# Fitting a minibinder to the strand edge of a phage tail protein

The binder covers an exposed β-strand edge, together with neighboring hydrophobic side chains, on a TP901-1 family phage major tail protein from Alphaproteobacteria. The 69-residue starting design pairs its fourth strand with that edge and rests its first helix alongside.

Target sequence: MSAYSGKLMLIKIKSHNNYETIGGLKTTRLVLNNDLIDISNKNSGDWRLLMQKCSIKSLAISGGGIFTDSLSEQKIKNLALNTEIGEFQLTFGNGEIISGPFLISHYERVGNFNEEETYNLTLESAGILTWKHPNACSQAVAESPL

Starting binder: SIYLENMSILEMPQYARSILRTMVEKGIEPEPVLLRMTKDGWDYDLRATVNKDLKLRQEIIITPAPDDN

All structures and binding effects described here are computed, and none has been measured. Each trial alters the parent, meaning the best design so far.

## Trial 1: R21Q

Binder R21, in the helix, leans on target L36. What does a shorter, neutral glutamine do?

Prediction: The variant ranks about level with the parent, which stays. Q21 grazes target I39, and binder R17 loses its packing against target L36, suggesting that these helix contacts are dispensable.

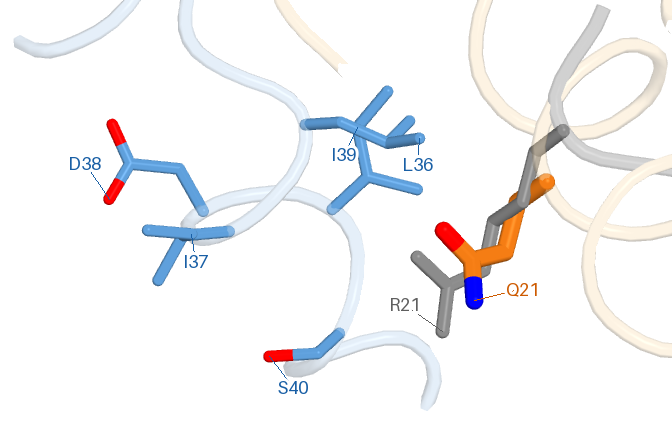
R21Q, with the old side chain gray, the new one orange, and target L36 through S40 blue. Dashes in these pictures mark polar contacts in a single prediction; a bond that most other predictions lack is treated as absent in the text.

## Trial 2: K55I and Q58M

In the pairing strand, binder K55 forms a salt bridge with target D35, while Q58 hydrogen-bonds to target L32, backbone to backbone. How do hydrophobic replacements fare?

Prediction: The pair scores below the parent and is dropped. No reliable pose emerges, so neither substitution can be singled out.

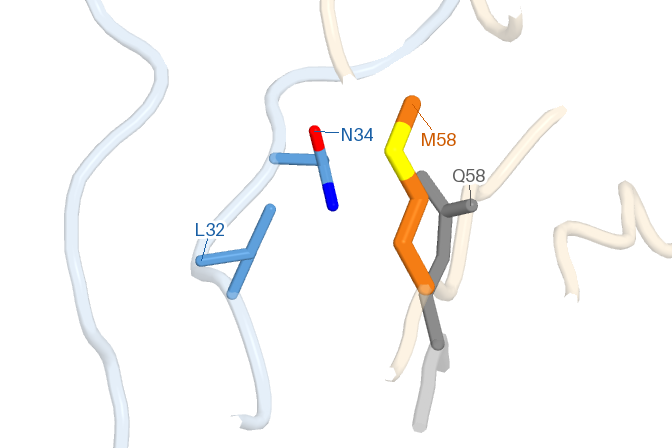
Q58M beside target L32 and N34.

## Trial 3: W42E

Binder W42, in the third strand, lies against target K7, M9 and L25 and hydrogen-bonds to the K7 backbone. What happens with glutamate?

Prediction: Binding is predicted to diminish greatly, so W42 stays. The model cannot place the variant reliably. A small, charged side chain probably cannot replace the ring's broad nonpolar surface.

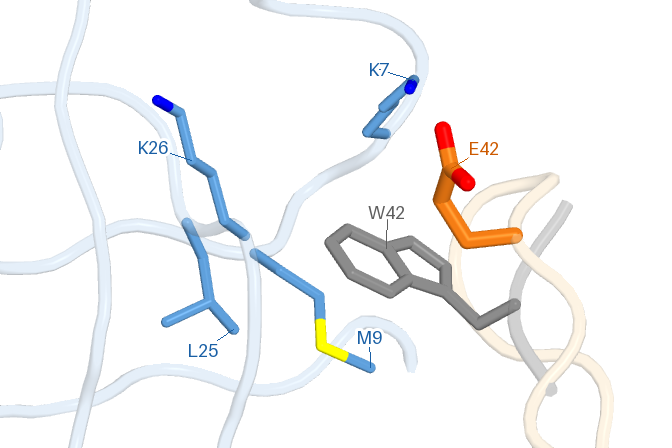
W42E laid onto the parent's pose, near target K7, M9 and L25.

## Trial 4: I62R

Binder I62 pairs its backbone with target T28 and nestles against target M9, T28 and F92. How does arginine compare?

Prediction: It ranks worse and is discarded. The pose is uncertain, but putting a charge in this largely hydrophobic patch is a plausible cost.

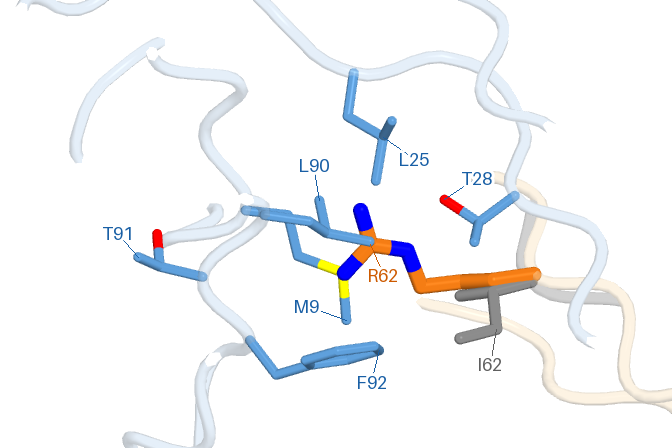
I62R on the parent's pose, among target M9, T28 and F92.

## Trial 5: L10I and E59W

Binder L10, in the helix, touches target W131. In the pairing strand, E59 lies along target R29 and forms a salt bridge with it. What follows from changing both?

Prediction: The variant underperforms in silico and is set aside. It has no dependable pose. Losing the charge pair may contribute, though this trial cannot separate the substitutions.

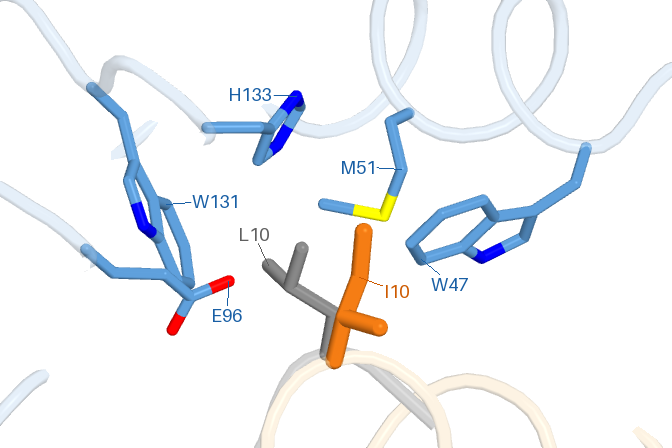
L10I on the parent's pose, near target W47, E96 and W131.

## Trial 6: M7A

Binder M7 sits in a loop with no lasting target contact. Does trimming it to alanine matter?

Prediction: M7A scores above the parent and is carried forward. A7 makes no steady contact either, so the contacts do not explain the gain.

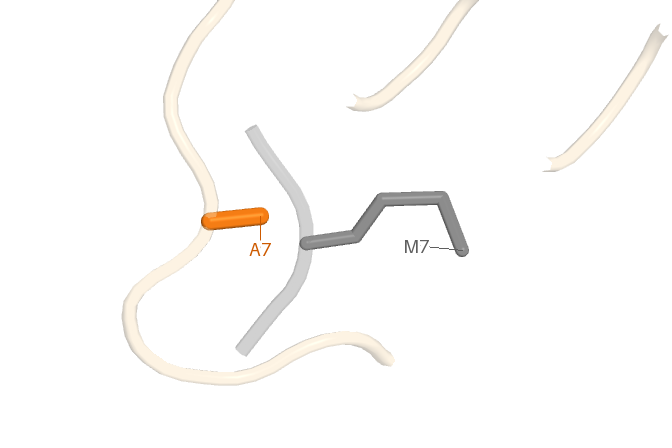
M7A, with no target residue close enough to draw.

## Trial 7: L54F

Binder L54, in the pairing strand, meets target L36 through both packing and a backbone hydrogen bond. What does phenylalanine change?

Prediction: By the model, the variant is less likely to bind, and L54 stays. F54 keeps the backbone bond but packs against target I39. Binder R21 and V24 lose target L36, and binder R17 loses its bond to the target D35 backbone, suggesting that the ring disturbs the helix's seating.

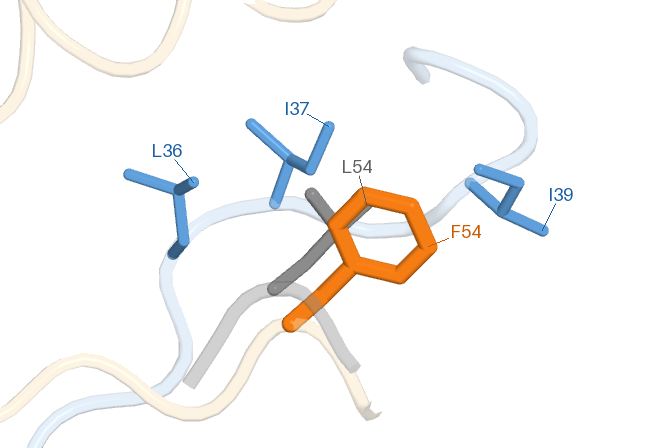
L54F beside target L36, I37 and I39.

## Trial 8: D40N

Binder D40, in a loop, has no regular partner on the target. What if its charge is removed?

Prediction: The ranking hardly moves, and the parent is retained. N40 brushes target K7 and binder L10 gains contact with target W47, apparently to little effect.

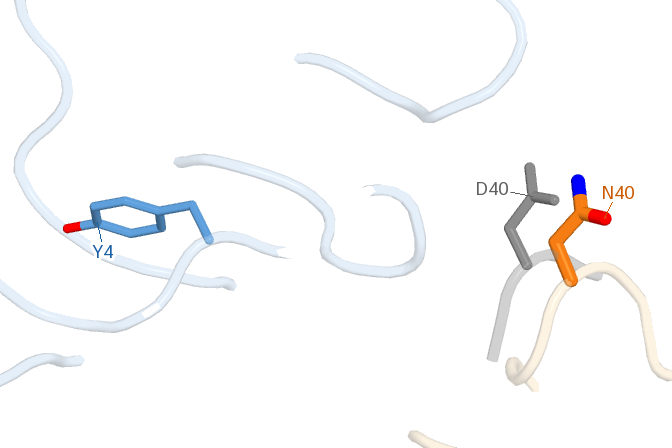
D40N near target Y4.

## Trial 9: L56F and Q58L

Binder L56 and Q58 pair their backbones with target N34 and L32, respectively, and L56 also rests against N34. How does the strand respond to both substitutions?

Prediction: The design ranks far worse and is dropped. No reliable pose forms. Crowding by the ring or loss of glutamine's polar group could be responsible.

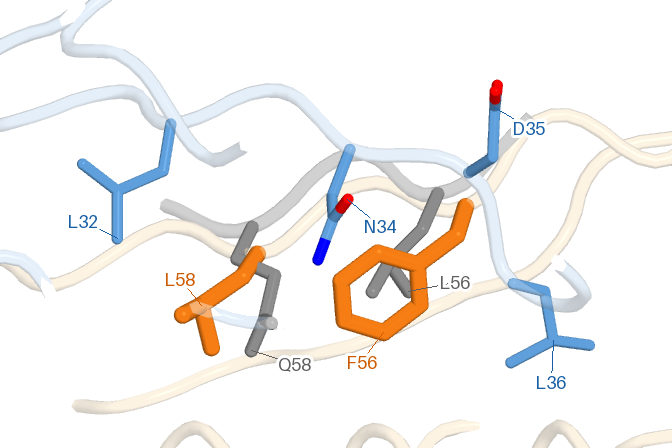
L56F and Q58L on the parent's pose, near target L32, N34 and L36.

## Trial 10: E59F

Binder E59 forms the salt bridge with target R29. What does an aromatic ring do here as the sole substitution?

Prediction: It scores far below the parent, which stays. The pose is unresolved. Although rings can stack against arginine, that apparently cannot replace the charge pair.

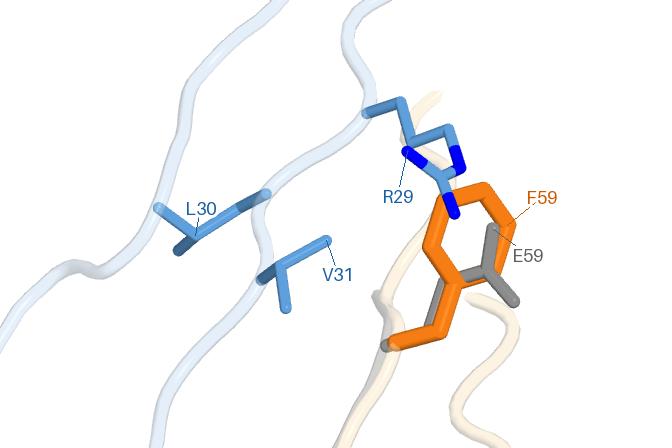
E59F on the parent's pose, beside target R29, L30 and V31.

## Trial 11: E59L

Leucine is closer in size to binder E59. How does it fare opposite target R29?

Prediction: It underperforms badly in silico and is discarded. Again there is no trustworthy pose, and the shared result points to the missing carboxylate more than to bulk.

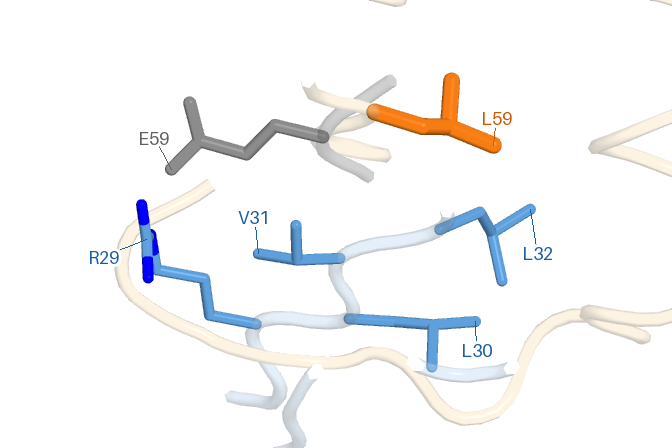
E59L on the parent's pose, beside target R29 through L32.

## Trial 12: R17M and N69Y

From the helix, binder R17 hydrogen-bonds to the backbone of target D35 and L36 and lies against target L36 and L50. The binder's terminal N69 has no steady contact. What do methionine and tyrosine bring?

Prediction: Together they are predicted to diminish binding, and neither is kept. The pose shifts, M17 meets target M51 and C54, and binder R21 leaves target L36. Y69 finds no lasting partner. The rearrangement may be unfavorable, but its cause is not isolated.

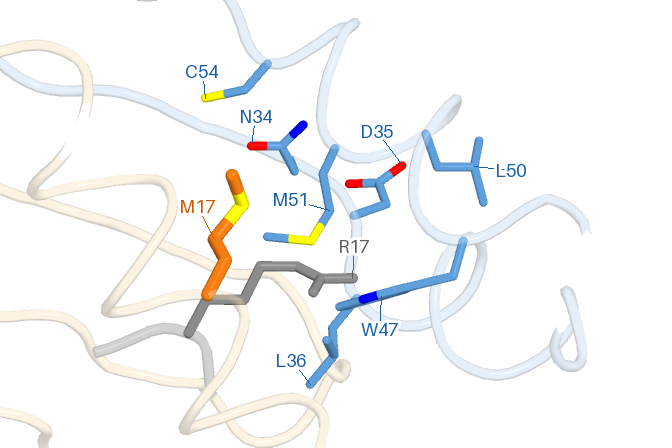
R17M amid target D35, L36, L50, M51 and C54.

## Trial 13: D40E and I60V

Binder D40 lacks a steady contact, whereas I60 packs against target L30 and pairs with its backbone. What comes of these conservative substitutions?

Prediction: The model finds the variant much less likely to bind, so the parent stands. No dependable pose emerges. Valine may cover target L30 less well, though D40E could also contribute.

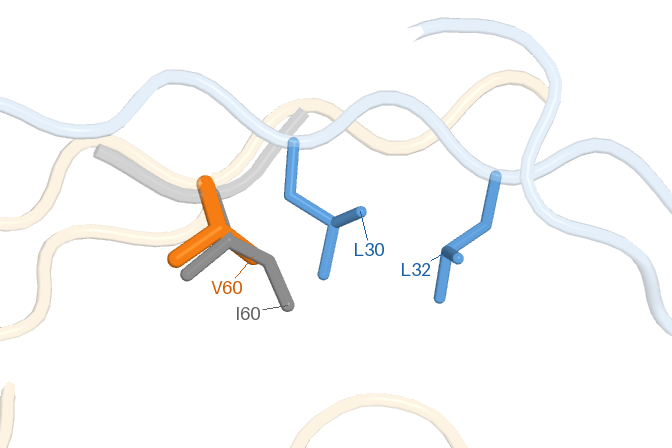
I60V on the parent's pose, beside target L30 and L32.

## Trial 14: Y15E and T63K

Binder Y15, in the helix, makes no lasting contact, and T63, in the pairing strand, touches target T27. What happens when both become charged?

Prediction: The pair outperforms the parent in silico and is carried forward. E15 has no steady partner, K63 skims target K26 and T27, and binder I9 gains packing against target E96. That packing may help, but neither substitution can claim the credit alone.

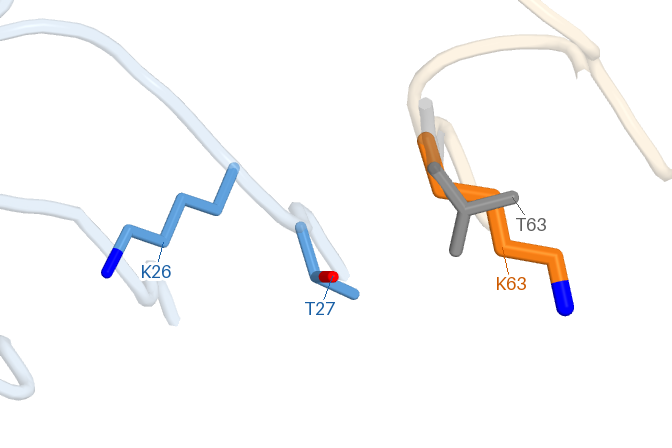
T63K beside target K26 and T27.

## Trial 15: R57K

Binder R57, in the pairing strand, rests on target V31, close to the likewise positive target R29. How does lysine compare?

Prediction: It ranks far worse, and R57 stays. The variant cannot be placed reliably. Since the charge is unchanged, arginine's reach or flat guanidinium group probably matters.

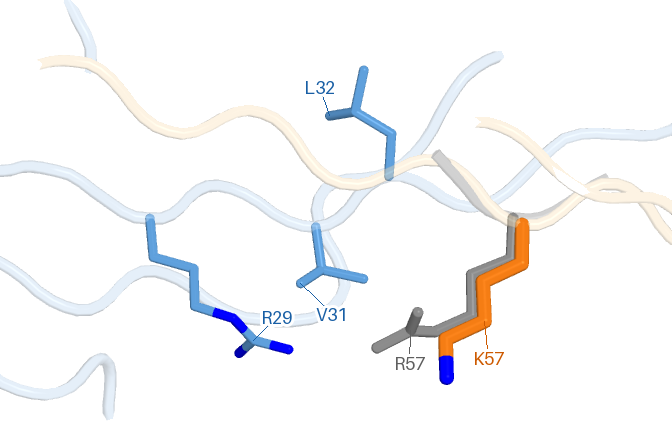
R57K on the parent's pose, near target R29, V31 and L32.

## Trial 16: P13A and R17A

In the helix, binder P13 touches target L32, while R17 bonds to the target backbone at D35 and L36 and contacts target L36 and L50. What if both become alanine?

Prediction: The pair is predicted to boost binding greatly, giving a new parent. A13 has no steady contact, and A17 only grazes target L36. In a shifted pose, binder S8 meets target E96, binder I9 meets target F92, and binder D40 gains a backbone hydrogen bond with target K7. Binder V24 loses target L36, and binder W42 loses target M9 and its bond to K7. Alanine favors helices far more than proline does, so the helix may settle better, though the substitutions' separate effects are unknown.

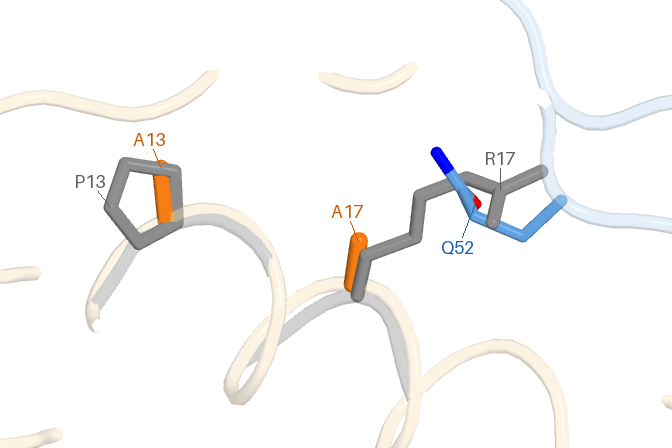
P13A and R17A, with the old binder laid onto the new pose and target Q52 drawn.

## Trial 17: E25S

Binder E25, in the helix, now lies against target L50. What does serine do?

Prediction: It scores about the same, leaving the parent in place. S25 has no lasting contact, while binder L56 gains packing against target L36, perhaps an even trade.

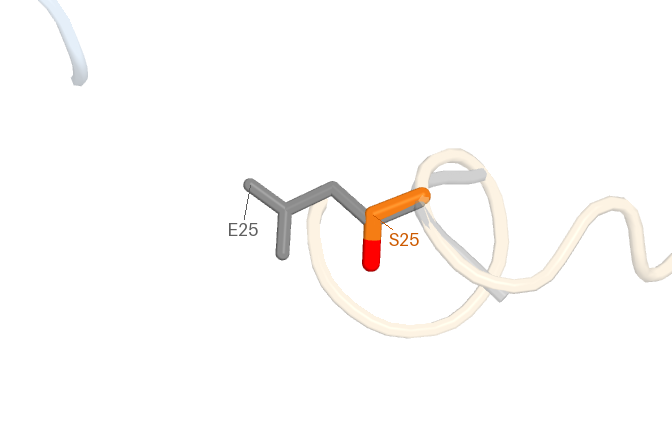
E25S, with the old binder laid onto the new pose and no target residue near enough to draw.

## Trial 18: K55R

Binder K55 forms a salt bridge with target D35. How does a different positive side chain fare?

Prediction: Modelled binding is essentially unchanged, and K55 stays. R55 only brushes target N34, D35 and K57, suggesting that a firm salt bridge is optional here.

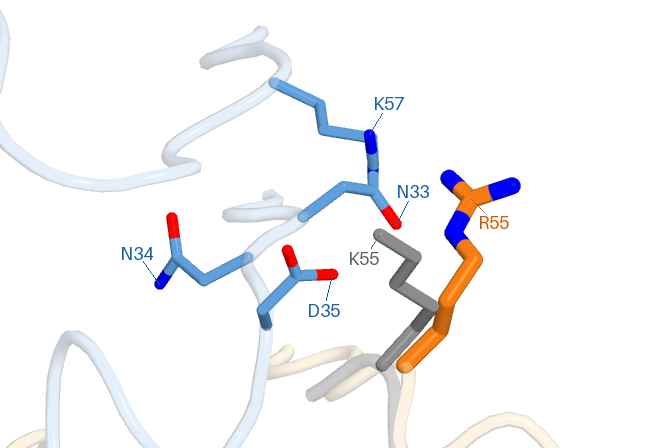
K55R near target N34, D35 and K57.

## Trial 19: E59L

Binder E59 still forms its salt bridge with target R29. What does leucine do in the current parent?

Prediction: The variant scores far below the parent and is dropped. In a shifted pose, L59 only skims target R29, L30 and V31. Binder D40 and W42 lose target K7, and binder I62 loses target L30. The salt bridge plausibly helps position the wider interface.

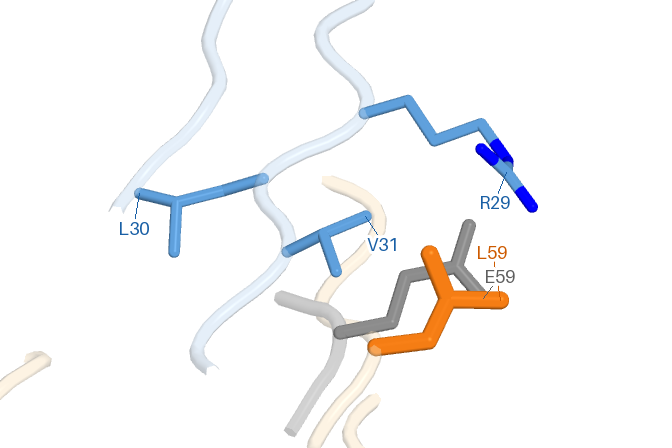
E59L beside target R29, L30 and V31.

## The design with M7A, P13A, Y15E, R17A and T63K

The best design comes from trial 16. It ranks far better than the start, and its interface is predicted with confidence.

Final binder: SIYLENASILEMAQEAASILRTMVEKGIEPEPVLLRMTKDGWDYDLRATVNKDLKLRQEIIIKPAPDDN

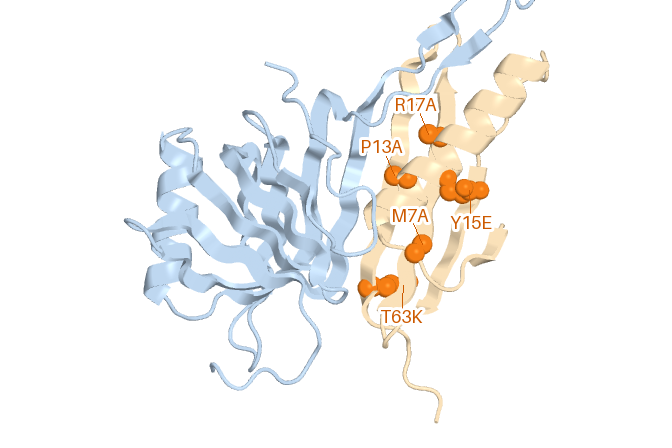
The final complex, with the target pale blue, the binder pale orange and the substituted side chains as orange spheres.

The predictions favor a binder whose residues 54 to 62 pair along the target strand from L36 to T28. That binder strand does best with glutamate at 59 opposite target R29, arginine at 57 over target V31, leucine rather than phenylalanine at 54, and a hydrophobic side chain at 62 near target F92. Binder 42 favors a broad aromatic ring beside target K7. Keeping binder L56, Q58 and I60 also looks prudent, although they change only in paired substitutions.

The helix has more latitude. The model favors alanines at binder 13 and 17 together, with nonpolar I9 and L10 against target W131, and it tolerates the polar replacements tried at binder 21 and 25. The predictions argue against charges at binder 42 or 62, hydrophobic replacements at 59, and assuming that a conservative substitution in the pairing strand is harmless.